Mutating a minibinder against a Streptomyces CHAD domain-containing protein

The target is a CHAD domain-containing protein from Streptomyces: MPLSDLDQRLLLHSVADRLNTVADHLPLPDQFTSPPDPGLSEILDDEVRHLARLLGYLAGEHAFRHRAATRYPNRVTTISRRTALAIASAAEPTAAALAALGSAVHHLGRLADLAHQAPSPARARATAATRDALADRMVGARTHLARASKQLRTAADTWTAPILTTPPPAPSTPTTHRPRNRPCT

The starting binder is: KKKMSFKEFLKKAKSLFRKGEKDELKELVEDYLDDNDQDFDDLEDMIDDNDDVSEALFSYIRLVLI

Modelled complex:
């Protein structure tokens, strides 16, 4: 098995790790106080920016890999193409997570606005509803991030799938590695 | 004075990538670019011209630099 194919597997796990790290840094529902802590807004700003950069990375890998495949077609493998597709496919759930965080920013702004209004039973109900909506968006963001991460790890794990669906590279000679799974061909 | 060659850079970068040393890899890449008065576009052009370059390594370098 070529080391370049093992490197593609490592890359997919590394991208998944970056998505998991965003999820790990997101505020928990217990942290949504009234009035909202300014530190919460700073955490959201940091993770929104990080996730936006990750989305840009995922969306841009197609252009890089397409140019590389055009200039050096003899370097393209089935696994390198599957890796490129897996990275691009993770863009959709990553964008969904970013949209959920954008909605969370809206709800956080609403909480801050409600805190400037005069106390009333209506304000108390609106505050509770807005806090619940904020919590729901954070759960949604984590769910989308977990989906994106799982798609990448699943693709990394399936690159050694049986040859019934993916023919081996043109040279089918045994590698210096001795994998536990039988070599393709 | 003590400039690392591009091939030495790639060998170290591949090693750090495979070990998962992302912070050290970022520092290596940034130091290499500074030492050679290059930016990321220059690095991409050099990688495109080299037969030994791993596509995954370049993708990972992009990842640690974002």
């Amino acid at each position: 098995m070529p080391l370049s194919d093992l490197d593609q597997r490592l890359l997919l796990h590394s991208v998944a790790d970056r998505l998991n790290t965003v999820a790990d840094h997101l505020p928990l529902p217990d942290q949504f106080t009234s009035p909202p802590d300014p530190g919460l807004s700073e955490i959201l700003d940091d993770e929104v920016r990080h996730l936006a950069r990750l989305l840009g990375y995922l969306a841009g890998e197609h252009a890089f890999r397409h140019r590389a495949a055009t200039r050096y077609p003899n370097r393209v493998t089935t696994i390198s193409r599957r890796t490129a597709l897996a990275i691009a496919s993770a863009a959709e759930p990553t964008a969904a997570a970013l949209a959920a965080l954008g909605s969370a920013v809206h709800h956080l702004g609403r909480l801050a606005d409600l805190a400037h209004q005069a106390p009333s039973p209506a304000r108390a109900r609106a505050t509770a509803a807005t806090r619940d909506a904020l919590a729901d968006r954070m759960v949604g963001a984590r769910t989308h991030l977990a989906r994106a991460s799982k798609q990448l790890r699943t693709a990394a794990d399936t690159w050694t799938a049986p040859i019934l669906t993916t023919p081996p590279p043109a040279p089918s000679t045994p590698t210096t590695h001795r994998p536990r799974n039988r070599p393709c061909t | 004075k003590k400039k690392m060659s591009f091939k030495e850079f790639l060998k170290k970068a591949k090693s750090l990538f495979r070990k998962g040393e992302k912070d050290e890899l970022k520092e290596l890449v940034e130091d290499y670019l500074d030492d050679n008065d290059q930016d990321f576009d220059d690095l991409e052009d050099m990688i495109d011209d080299n037969d030994d370059v791993s596509e995954a390594l370049f993708s990972y370098i992009r990842l640690v630099l974002i």

All structures and binding effects described here are computed predictions, not measurements.

The first variant is K22E/L63F. Binder K22 has no steady contact, while L63 rests against target S14, V15, R18 and Y57. For predicted binding, the pair is about neutral, so the starting binder remains the baseline. E22 forms a salt bridge with target R18, but that arginine loses a backbone hydrogen bond from position 63 and its contact with binder I66. Gain and loss may cancel.

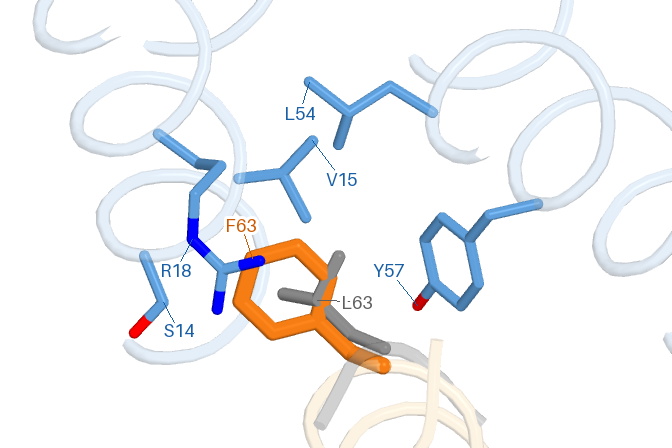
L63F near target S14, V15, R18, L54 and Y57, with the old side chain gray, the new one orange and target residues blue. In every panel, a dashed line is a polar contact in that particular model; the discussion ignores those that don't recur across predictions.

F17Y/F58A/I66A changes three hydrophobic residues: F17 touches target D7 and L10, F58 touches target F64, and I66 touches target R18, R53, L54 and Y57. In this binder, the mutations reduce predicted binding. Y17 adds hydrogen bonds to the target backbone, but A66 reaches only target Y57. The two alanines probably give up useful buried surface.

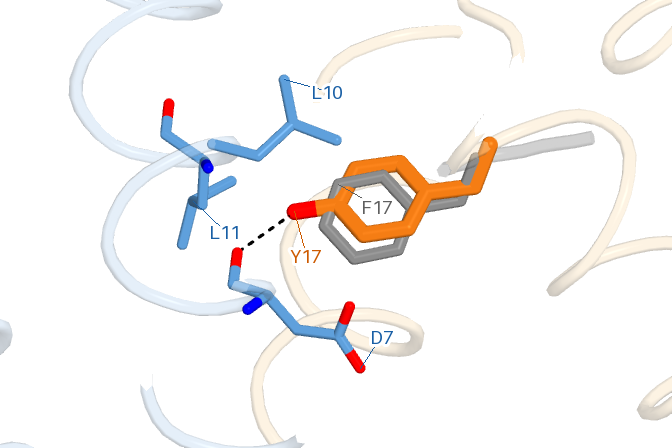
F17Y beside target D7, L10 and L11.

K22E/E44V repeats the charge reversal and replaces E44, which pairs with target R67. If both are introduced, the prediction is improved binding, and this variant becomes the baseline. E22 again pairs with target R18. V44 and binder F40 settle against target F64, while binder D41 takes over the bridge to target R67. Covering an aromatic ring with nonpolar side chains plausibly helps, though neither mutation is tested alone.

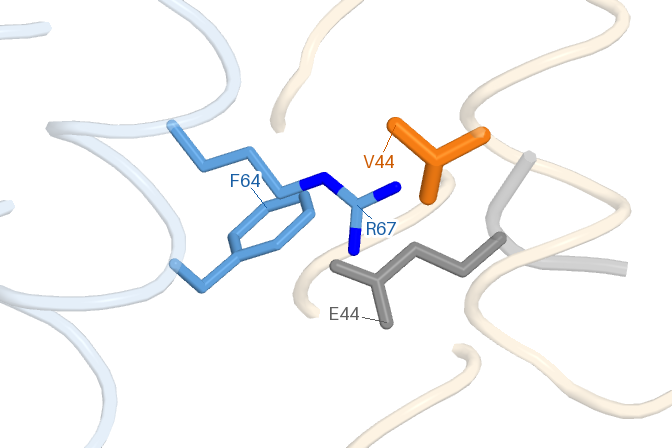
E44V beside target F64 and R67.

F40A/A56S alters F40, on target F64, and A56, against target D7 and Q8. With these mutations, the binder is expected to hold the target far less firmly. S56 hydrogen bonds to the backbone of target Q8, but A40 loses contact and the bridge to target R67 disappears. A new polar bond apparently cannot offset these losses.

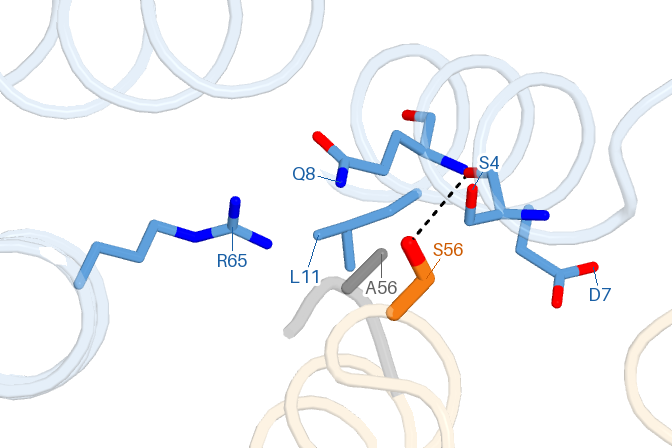
A56S among target S4, D7, Q8, L11 and R65.

F17W/F58E enlarges the ring beside target D7 and L10 and replaces the one beside target F64. Predicted affinity falls sharply relative to the baseline. W17 additionally reaches target L11, while E58 stays against target F64, where a charge is probably a poor substitute for a ring.

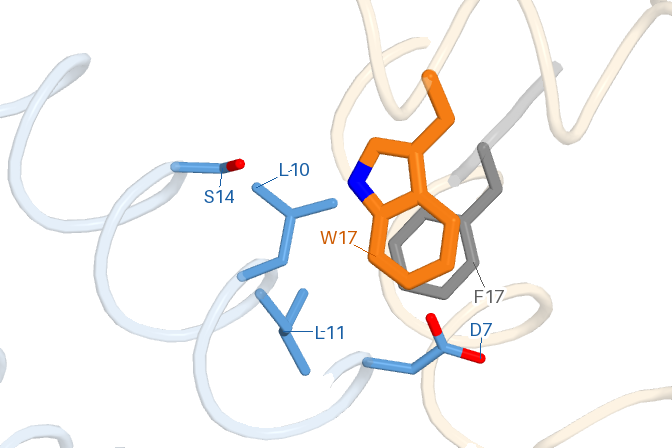
F17W beside target D7, L10, L11 and S14.

In D49A/S54N/L63F, the old D49 grazes target Y72 and R75, S54 contacts target S4 and D7, and L63 lies by target V15 and Y57. For binding, the combination is predicted to be harmful. A49 has no steady contact, N54 loses target S4, and F63 keeps the leucine's partners. Binder F40 also leaves target F64, so the cost may be partly indirect.

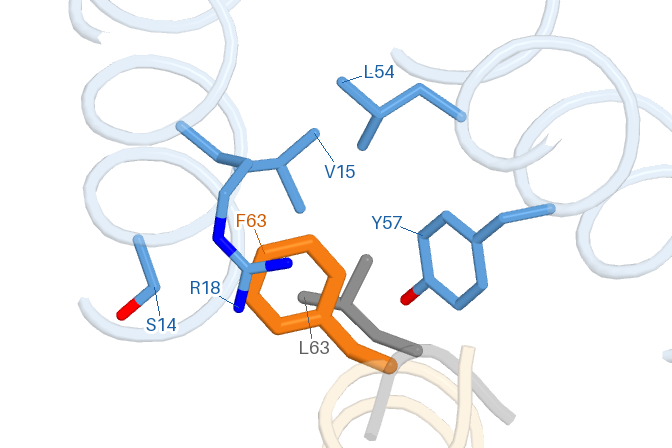
L63F among target S14, V15, R18, L54 and Y57.

F17L/R62A replaces the ring on target D7 and L10 and an arginine that pairs with target E61 and lies across Y57, G60 and F64. Together they greatly reduce modelled binding. L17 retains only target D7, and A62 only target Y57. Both side chains seem too short to preserve the original interactions.

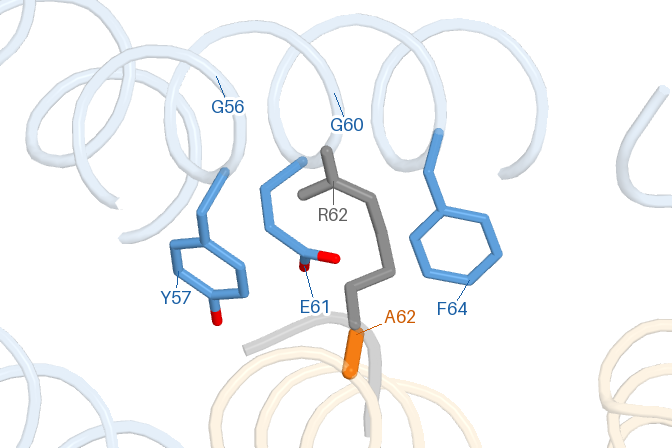
R62A near target Y57, G60, E61 and F64.

I47V/D49A/V53T changes the binder loop, where I47 contacts target Y72, D49 brushes target Y72 and R75, and V53 makes a backbone hydrogen bond to target R75. If all three are introduced, the computed verdict is improvement, and they join the baseline. A49 now lies against target Y72 and bonds to R75 through its backbone, while V47 and T53 make only glancing contact. The loop may sit better as a whole, since D49A made no such contacts in its earlier combination.

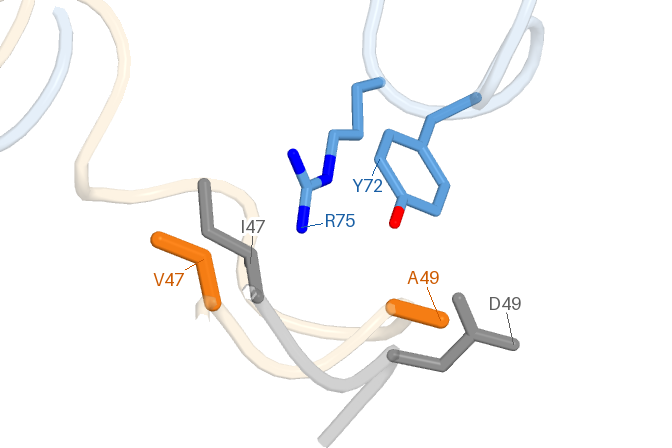
I47V and D49A beside target Y72 and R75.

R18I/T53A replaces binder R18, which touches target L3 and pairs with D7, and the lightly engaged T53. With this pair, the predicted hold on the target is much weaker. I18 hardly reaches the target, and A53 restores a backbone bond to target R75. Losing the arginine's reach and charge is a likely cause, even though binder K14 now pairs with target D7.

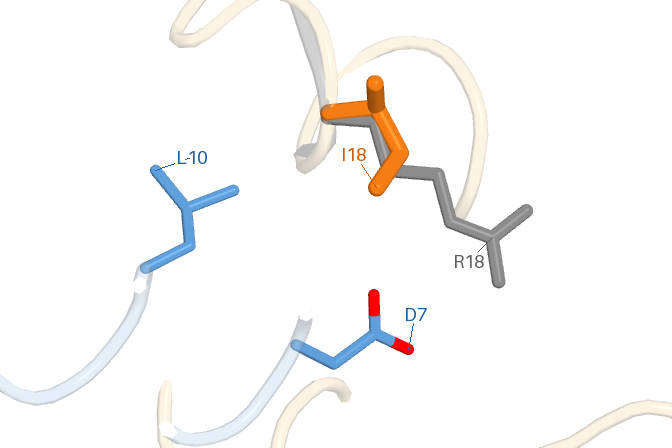
R18I near target D7 and L10, with the old binder overlaid on the new pose.

F58Y/R62Y changes two neighbors of target F64, including the partner of target E61. Computed affinity drops far below the baseline. The binder shifts, Y58 only skims target F64, and Y62 keeps just target Y57. A neutral ring cannot replace the salt bridge, which probably contributes.

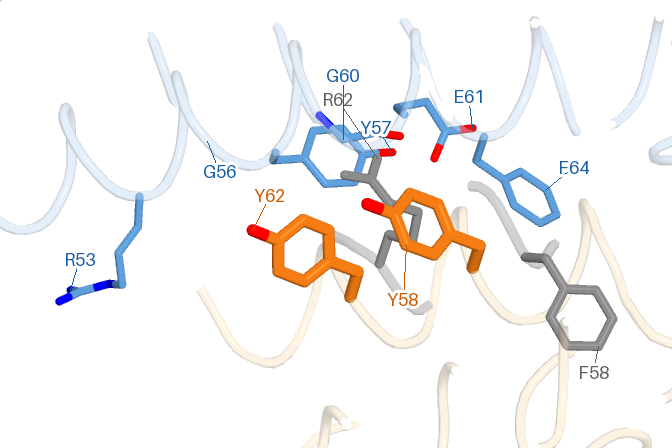
R62Y and F58Y near target Y57, G60, E61 and F64.

A49D/A56S/L63F enlarges side chains facing target Y72, Q8 and V15, respectively. For predicted binding, this is very harmful. The old contacts persist, D49 adds a salt bridge to target R75, and F63 reaches target L54, so the contacts do not explain the result.

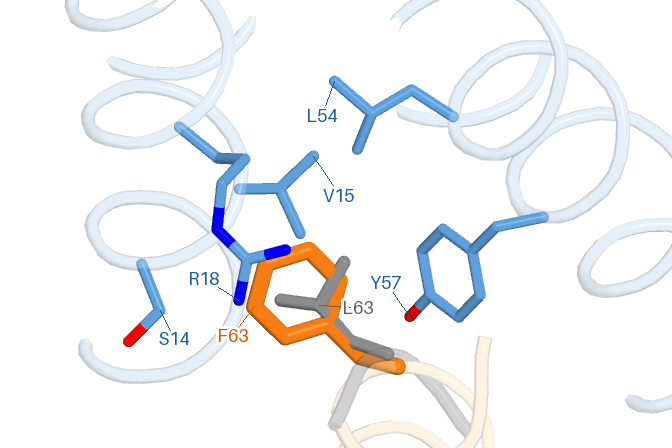
L63F with target S14, V15, R18, L54 and Y57.

E22F/R62K alters the salt-bridge partners of target R18 and E61. In this binder, the pair sharply reduces expected binding. F22 loses its bridge. K62 keeps its own but no longer touches target G60 or F64, suggesting that charge is only part of what arginine supplies.

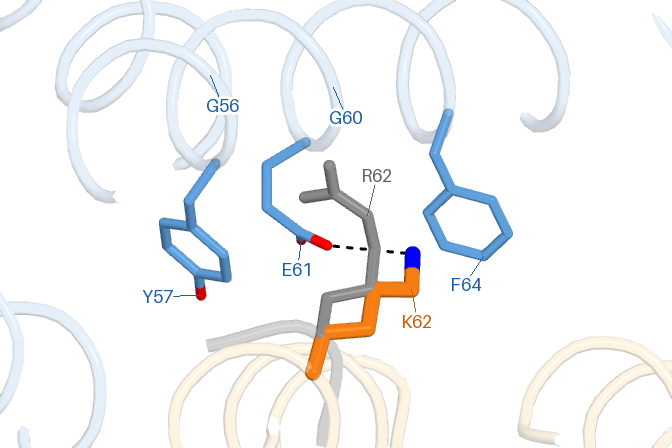
R62K near target Y57, G60, E61 and F64.

V47M/D48E lengthens V47, which grazes target Y72 and R75, and D48, whose backbone bonds to target R75. If both are introduced, the prediction is impaired binding. M47 has no steady contact, while E48 reaches target F64 and pairs with R71. Binder F40 and V44 both leave target F64, probably an unfavorable exchange of nonpolar cover for a charged group.

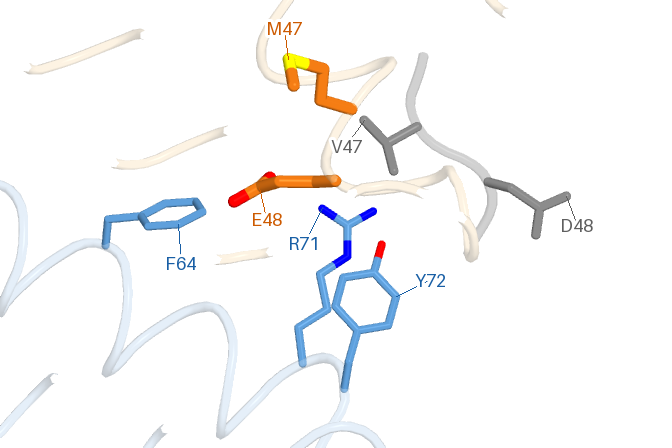
D48E and V47M near target F64, R71 and Y72, with the old binder overlaid on the new pose.

F17W/A49M adds bulk where F17 meets target D7 and L10 and A49 meets target Y72 and R75. With these mutations, the modelled binder holds much less firmly. Both new side chains gain a nonpolar neighbor, but binder positions 48, 49 and 51 lose their backbone bonds to target R75. The added bulk may unseat the loop.

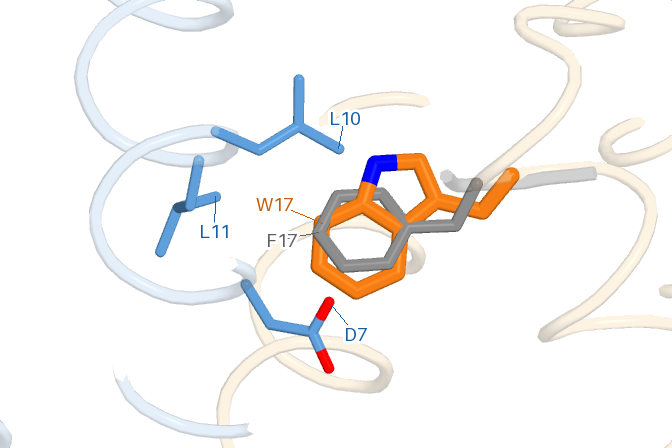
F17W with target D7, L10 and L11.

F17N/I66Y replaces the ring on target D7 and L10 and the isoleucine on target R53, L54 and Y57. Predicted affinity is far below the baseline. The binder cannot be placed reliably, so there are no new contacts to interpret.

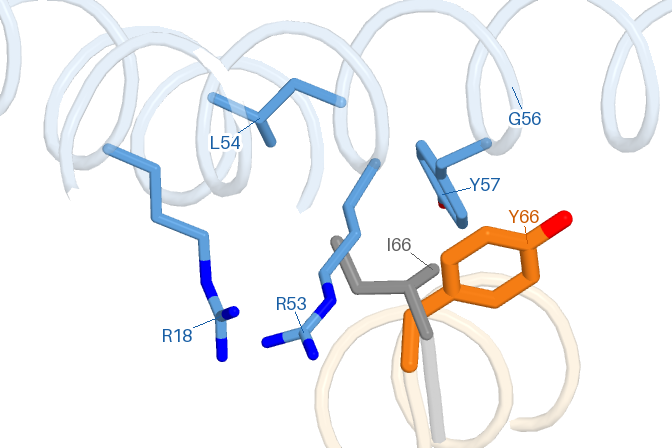
I66Y near target R18, R53, L54, G56 and Y57.

A49M/L63Q changes the alanine on target Y72 and the leucine among target S14, V15, R18 and Y57. For binding, the computed effect is severely harmful. Q63 hydrogen bonds to target S14 and R18 but leaves V15, M49 has no steady contact, and the loop again releases target R75. Either lost nonpolar packing or the disturbed loop could be responsible.

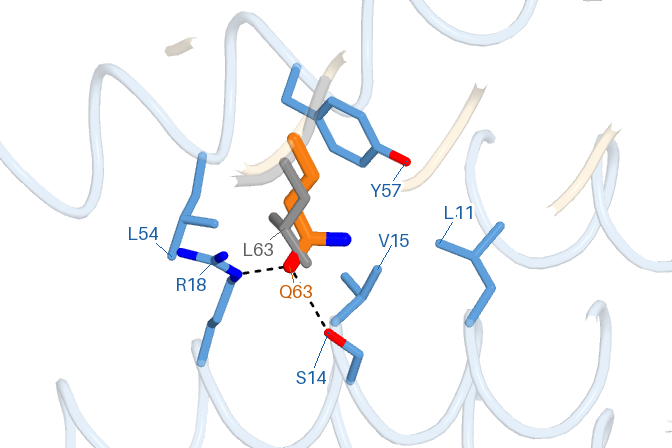
L63Q among target S14, V15, R18 and Y57.

R18K/V47I/A56P alters binder R18 on target L3 and D7, V47 near target Y72, and A56 on target D7 and Q8. In this binder, the set strongly reduces predicted binding. K18 keeps only the salt bridge, I47 has no steady contact, and binder F40 and V44 leave target F64. P56 retains its neighbors, but proline may distort its helix.

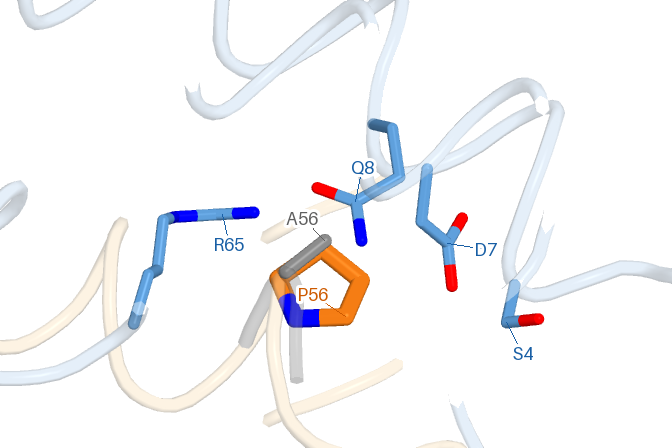
A56P among target S4, D7, Q8 and R65.

The best design carries K22E/E44V/I47V/D49A/V53T, has a confidently modelled interface, and is predicted to bind far better than the start: KKKMSFKEFLKKAKSLFRKGEEDELKELVEDYLDDNDQDFDDLVDMVDANDDTSEALFSYIRLVLI

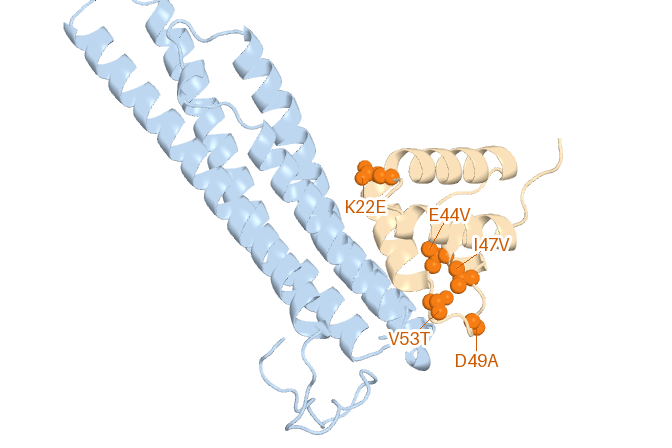
The final complex, with the target pale blue, the binder pale orange and side chains that differ from the start as orange spheres.

The predictions favor nonpolar packing flanked by complementary charges, although mutations always come in groups, so each preference is an inference. Binder F17 covers target L10, binder F40, V44 and F58 gather around target F64, and aliphatic L63 and I66 meet target Y57. Arginines at binder positions 18 and 62 supply both packing and charge for target D7 and E61, while acidic E22, D45 and E55 pair with target R18, R71 and R65. Alanine suits position 56, against target Q8, and position 49, in a loop whose backbone holds target R75.

The predictions disfavor shrinking or charging the hydrophobic contacts, replacing F17 or either arginine, and adding bulk to the loop. They also caution against judging a variant by a new hydrogen bond or salt bridge, since several variants gain one and are still predicted to bind less well.